Designing a minibinder for YuzD

How can a small protein grip a surface where oily rings sit among charged side chains and exposed backbone? Covering the rings releases water, but any polar group buried along with them needs a new partner. This is the problem posed by a site, made mostly of loops, on the disulfide oxidoreductase YuzD from Bacilli.

Target sequence: MNPEGIFLNGRDVKIEVYGADVICASCVNAPSSKDTYEWLEAAITRKYPDHSFTIDYIDIEQPVGDEERAAIAEQVRNDEFFYPLVRIGDEIVGEGYIRLKPVFAELEKRGFIPSN

Starting minibinder, 85 residues: GPPREEEIRVRILIRRDQEEVREEVVRDVRGQLIRVRVLAVPDEDFVVFQARIRDERDRVQHRFMVVRRPPRDQEIEIVIPVIVN

Predicted complex (target, then binder):
């Protein structure tokens, strides 16, 4: 038992949102990828206030970070996925239009416990 | 030639709580190949559609549409406006 486990690897849930600022003539009132990123961060924080996570926005046209992120951004640019694309760890939990249910399900598999 | 708007009809199965992806390759009125990829995401009373259209010159168009979810699992036809040159 490690009563100070939060100083180890227990807070390493990483969430990635791959997105783009694309002009879409028929997307009136559609959320942008950045809106999805911000909304997702807020929704997770609200439901799981006692759990820490990181959430990063990756611009698919100018990805920053490691080679894995660059490779995923390339897949999105090549139409292998719709954006925004959301990953938790190595798991894709949504593409295009993000629903909270699959996101929350994946977080709970990883030990997140919702606030009542 | 000058740009024109055409309509591409795509039939796609809508199932409760299940995303669906459909890809079609069609020819526009000028015979050019257009690849259309459609994502359908059912969300409560609605289905959110996104379409990504790519022509032979690698030009991309995006569409976002929201329709009322059908009461039963069924195939529906959606109409995607596309600009062709």
């Amino acid at each position: 038992m490690n009563p100070e486990g939060i100083f180890l690897n227990g807070r390493d849930v990483k969430i990635e949102v791959y997105g783009a600022d694309v002009i879409c003539a028929s997307c009136v009132n559609a959320p942008s990828s950045k809106d999805t990123y911000e909304w997702l961060e807020a929704a997770i924080t609200r439901k799981y206030p006692d759990h820490s996570f990181t959430i990063d926005y990756i611009d698919i046209e100018q990805p920053v970070g490691d080679e894995e992120r660059a490779a995923i951004a390339e897949q999105v640019r090549n139409d292998e996925f719709f954006y925004p694309l959301v990953r938790i760890g190595d798991e894709i939990v949504g593409e295009g239009y993000i629903r909270l249910k699959p996101v929350f399900a994946e977080l709970e598999k990883r030990g997140f416990i919702p606030s009542n | 030639g000058p740009p024109r708007e055409e309509e591409i009809r795509v039939r796609i199965l809508i199932r409760r709580d299940q995303e669906e992806v459909r890809e079609e390759v069609v020819r526009d009125v000028r015979g050019q190949l257009i690849r259309v990829r459609v994502l359908a995401v059912p969300d409560e009373d609605f289905v959110v559609f996104q379409a990504r259209i790519r022509d032979e010159r690698d030009r991309v168009q995006h569409r976002f549409m929201v329709v009322r979810r059908p009461p039963r699992d069924q195939e529906i036809e959606i109409v995607i406006p596309v600009i062709v040159n």

Every structure and effect described here is computed rather than measured. Each design is made from, and compared with, the best one so far, called the parent. Mutations are always in the binder.

Binder F64, on strand 5, rests against target C27 and A30. Is the interaction likely to be reinforced by F64R?

Result: Yes, likely reinforced, and this design becomes the parent. Arginine keeps both contacts and adds a backbone hydrogen bond with target S26. A long side chain with a polar tip may suit this loop better than a ring.

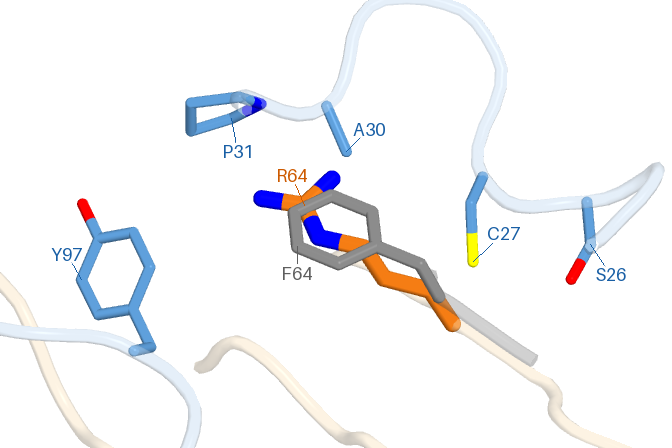
F64R near target S26, C27 and A30, with the old side chain gray, the new one orange and target residues blue. Dashes in these pictures mark polar contacts in a single prediction; only those that persist from model to model count as bonds in the text.

In the binder's loops, E19 lies near the like charge of target E95, while D43 hydrogen-bonds to target Y97 and leans on Y97 and R99. True or false: with E19M and D43Y, the binder is predicted to bind less well than the parent.

Result: True, far less well. No reliable pose emerges, so contacts cannot apportion the blame.

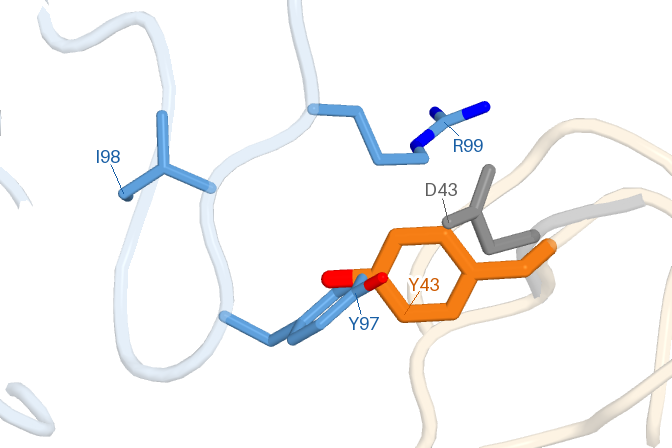
D43Y laid onto the parent's pose, near target Y97, I98 and R99.

Binder F46, on strand 4, has no stable contact with the target. Can you tell whether F46R improves affinity?

Result: No, predicted affinity drops. R46 hydrogen-bonds to target Y97, and binder E19 gains a salt bridge with target R99. These apparent gains leave the loss unexplained.

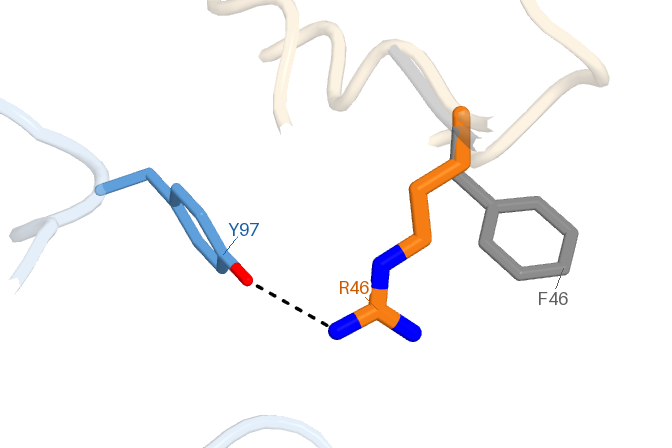
F46R beside target Y97.

Binder R72 sits in a loop, without a lasting target partner. Does R72G give better affinity than the parent has?

Result: No, about equal predicted affinity, so the parent stays. Glycine finds no partner either, suggesting that this side chain matters little to the interface.

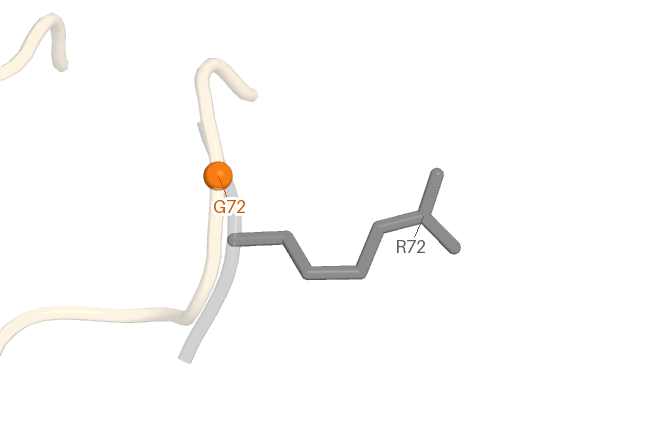
R72G, with no target residue close enough to draw.

Binder V21, on strand 2, makes no consistent target contact, while R54, on strand 4, forms a salt bridge with target D79. True or false: V21I with R54V would boost affinity.

Result: False; computed affinity goes down. I21 only grazes target E95, and V54 loses the salt bridge. The missing charge pair is the likelier cause, though the mutations are not tested separately.

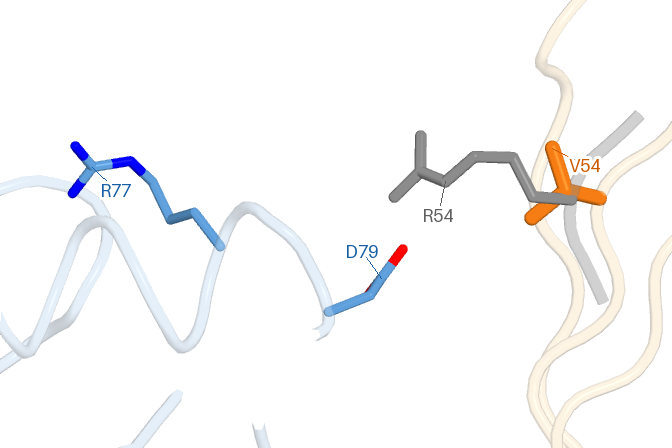
R54V near target R77 and D79.

Binder V26, also on strand 2, has no regular contact with YuzD. Can V26I be regarded as beneficial for engaging the target?

Result: No, it is predicted to be inconsequential, and it is not kept. Isoleucine's extra carbon brings no new contact.

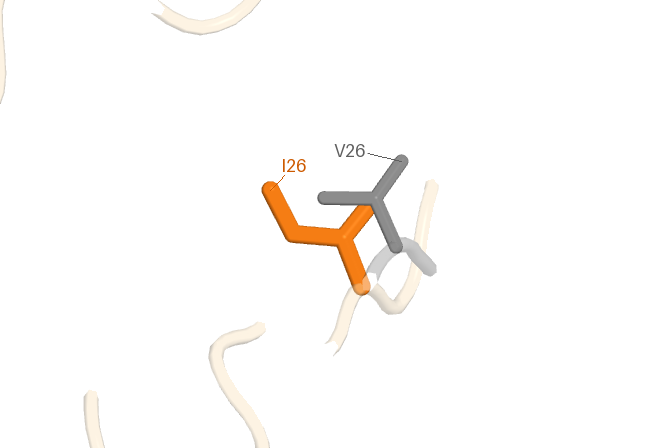
V26I, with no target residue near enough to show.

Binder D17, in a loop, forms a salt bridge with target R99. Is D17N likely to reinforce the interaction?

Result: No, it is predicted to undermine it. Asparagine only brushes R99. Because it is similar in size to aspartate but neutral, the lost charge probably accounts for the change.

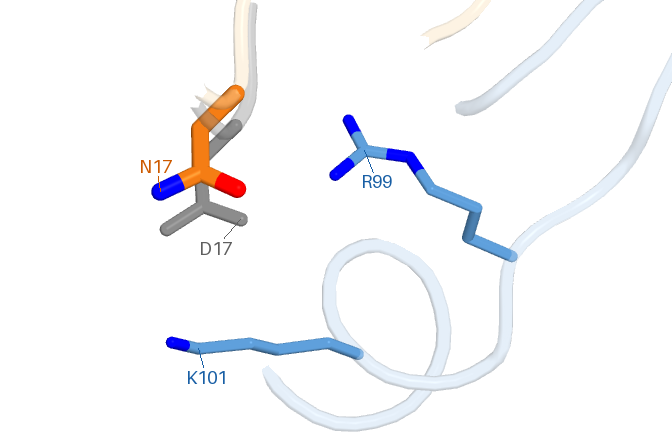
D17N near target R99 and K101.

Binder D43 hydrogen-bonds to target Y97 from its loop and lies against Y97 and R99. True or false: with D43A, the binder is expected to bind less well than the parent.

Result: True, predicted binding is far weaker. Alanine scarcely reaches Y97. Its methyl group has neither aspartate's length nor its hydrogen-bonding oxygens, and either loss could matter.

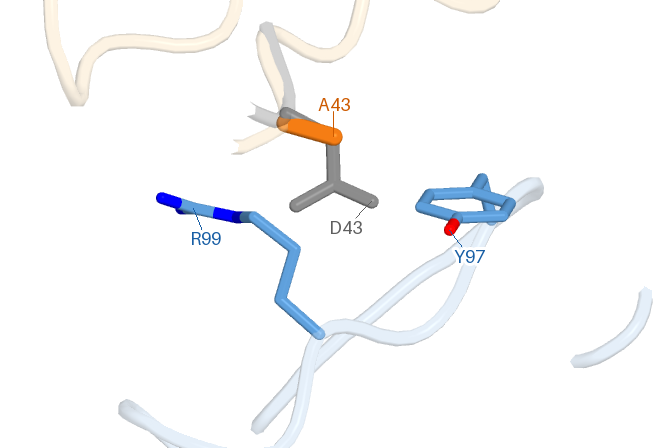
D43A beside target Y97 and R99.

Binder R64 touches target C27 and A30 and makes a backbone hydrogen bond with S26. Would you say that R64L improves affinity?

Result: No, modelled affinity drops sharply. Leucine still meets C27 and A30, but the S26 bond is gone. Both leucine and phenylalanine trail arginine, which suggests that this position rewards more than oily contact.

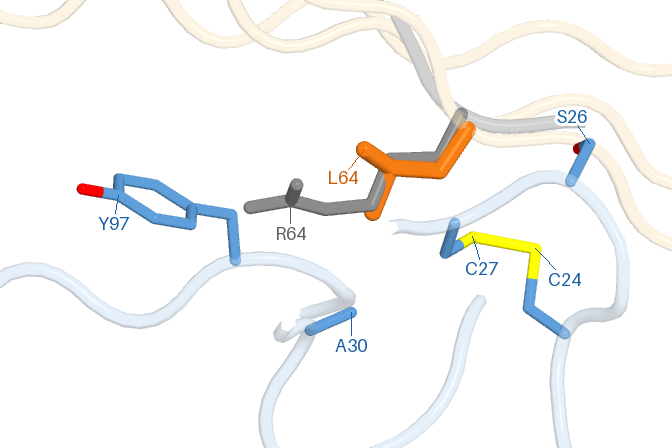
R64L near target C24, S26, C27 and A30.

Binder I12, on strand 1, has no stable target contact, and loop residue E19 still sits near the negative charge of target E95. Does I12F with E19V give better affinity than the parent has?

Result: Yes, better predicted affinity, and both join F64R in the new parent. F12 remains without a target partner, and V19 lightly touches target R99. Binder D17 and P42 gain backbone hydrogen bonds with R99, and binder F46 settles against target Y97. Removing the repulsion may let the surfaces fit more closely, although I12F could also contribute through the fold.

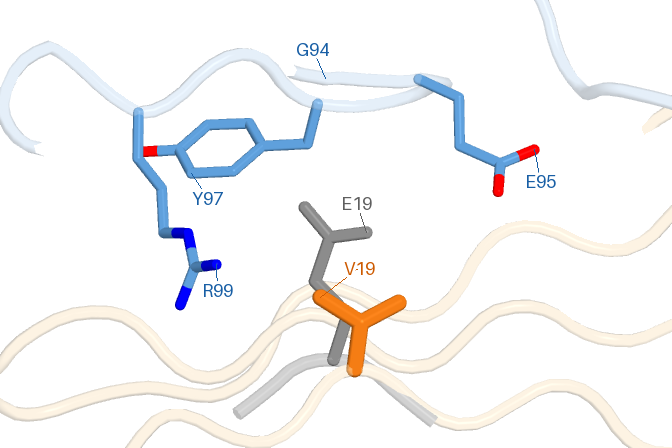
E19V near target E95, Y97 and R99.

Binder D17 now has a backbone hydrogen bond with target R99, and L39, on strand 3, presses against target F82 and E95. True or false: D17E with L39N would boost affinity.

Result: False; predicted affinity falls steeply. E17 keeps the backbone bond, while N39 retains only F82. Binder Q50 gains contact with target Y97, but binder F46 loses it, and binder R37 and R52 lose their hydrogen bonds to the backbone of target D79 and F81. A polar amide in place of leucine may unsettle this patch, though D17E could share the blame.

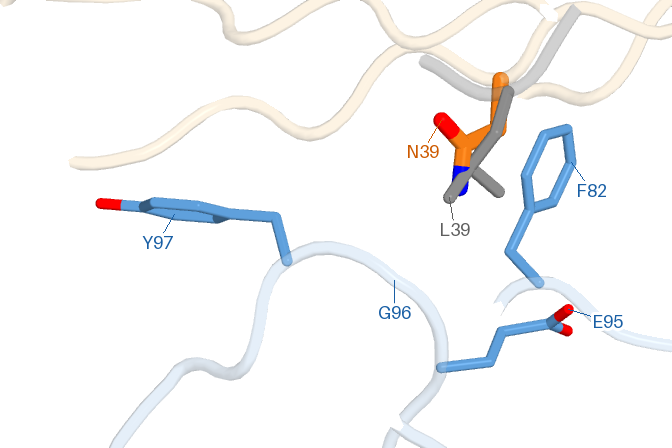
L39N near target F82, E95, G96 and Y97.

Binder D43 engages target Y97 and R99. Binder R52, on strand 4, lies along target D79, forms a salt bridge with it and hydrogen-bonds to the backbone of F81. Can D43S with R52A be regarded as beneficial?

Result: No, the pair is predicted to be highly detrimental. The binder cannot be placed with confidence. Shortening two polar anchors at once is a plausible cause, but their shares are unknown.

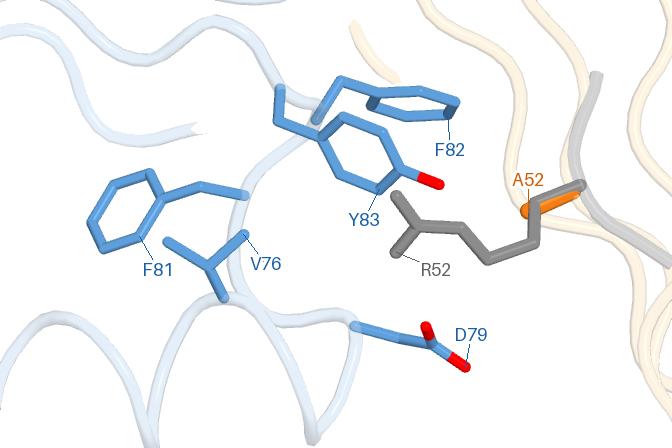
R52A laid onto the parent's pose, near target D79, F81 and F82.

Binder Q50, on strand 4, touches target F82 and G96 and hydrogen-bonds to the backbone of Y97, while binder R54 pairs with target D79. Is the interaction likely to be reinforced by Q50F with R54N?

Result: No, it is predicted to be severely undermined. F50 contacts F82, G96 and Y97 but makes no hydrogen bond, and N54 loses hold of D79. The added ring apparently cannot make up for two lost polar links.

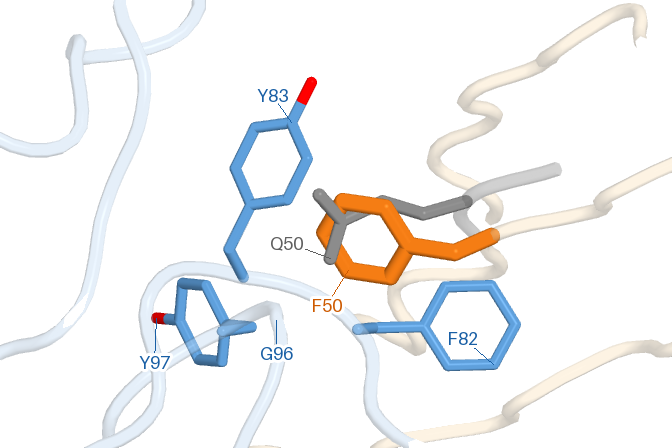
Q50F among target F82, Y83, G96 and Y97.

On strand 4, binder F46 rests on target Y97, and binder A51 just skims target F82. True or false: with F46L and A51K, the binder is expected to bind less well than the parent.

Result: True, far less well in the prediction, which yields no trustworthy pose. Losing the ring or crowding in a long, charged lysine could be responsible, but there are no contacts to decide between them.

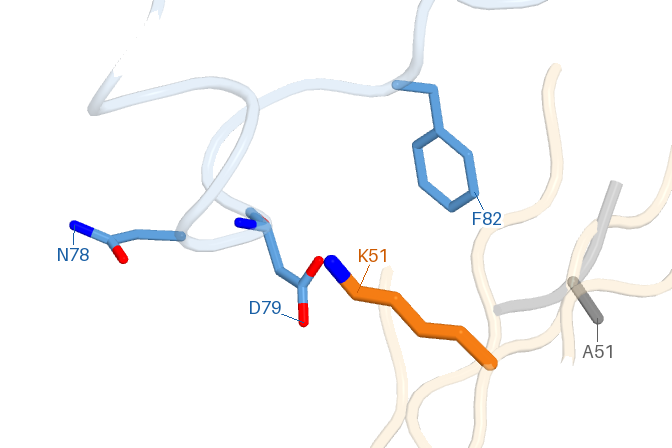
A51K laid onto the parent's pose, near target N78, D79 and F82.

Binder D43 still lies against target Y97 and R99, hydrogen-bonded to the tyrosine. Can you tell whether D43I improves affinity?

Result: No, predicted affinity drops greatly. Isoleucine touches both residues but lacks the hydrogen bond, and binder F46 slips off Y97. Taken with D43A, this suggests that bulk cannot stand in for aspartate's carboxylate.

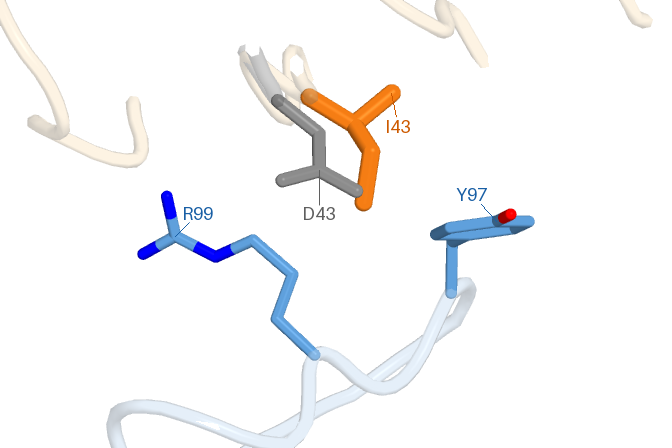
D43I beside target Y97 and R99.

Binder E5, on strand 1, makes no sustained contact with the target. Does E5V give better affinity than the parent has?

Result: Yes, better computed affinity, and the mutation is kept. Valine has no stable target contact either, so the interface does not explain the gain. Its preference for strands may steady the binder's fold.

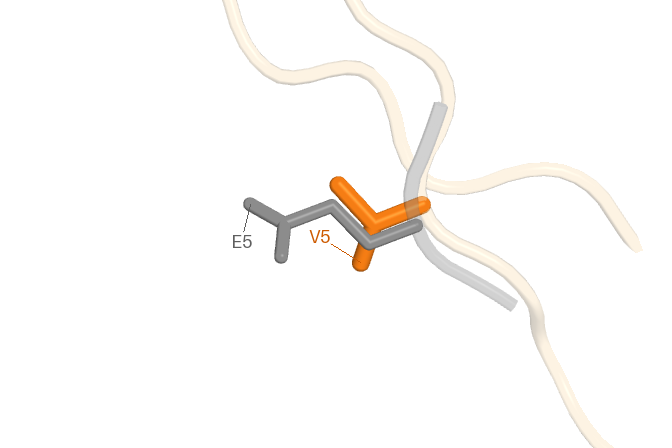
E5V, with no target residue close enough to draw.

The best design overall carries E5V, I12F, E19V and F64R. Its interface is modelled with confidence, and it is predicted to bind far better than the starting design.

Final sequence: GPPRVEEIRVRFLIRRDQVEVREEVVRDVRGQLIRVRVLAVPDEDFVVFQARIRDERDRVQHRRMVVRRPPRDQEIEIVIPVIVN

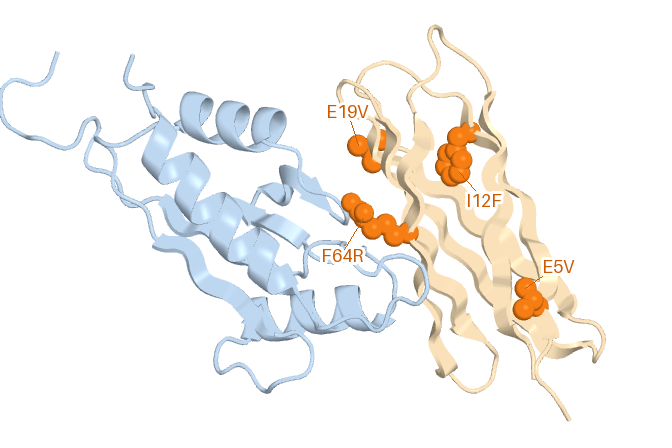
The whole final complex, with the target pale blue, the binder pale orange and the side chains that differ from the start as orange spheres.

What, then, does YuzD want from a binder? The predictions favor strands that lay nonpolar side chains against its rings: binder L39 on target F82, and binder V41, F46 and V48 on target Y97. Around these they favor specific polar partners. Aspartate at binder 43 hydrogen-bonds to target Y97, and aspartate at binder 17 faces target R99, with single mutations supporting both. Binder Q50 reaches the target's backbone, and binder R37, R52 and R54 gather around target D79, though the evidence for these comes only from contacts and paired mutations. At the target's cysteine-bearing loop, binder H62 meets V22, and arginine is preferred to phenylalanine or leucine at binder 64, even though its bond with target S26 is absent from the final model.

The predictions argue against trading these hydrogen bonds and salt bridges for oily bulk, against arginine at binder 46, and probably against a negative charge beside target E95. Away from the interface, the mutations at binder 26 and 72 make little difference, while valine is favored over glutamate at binder 5.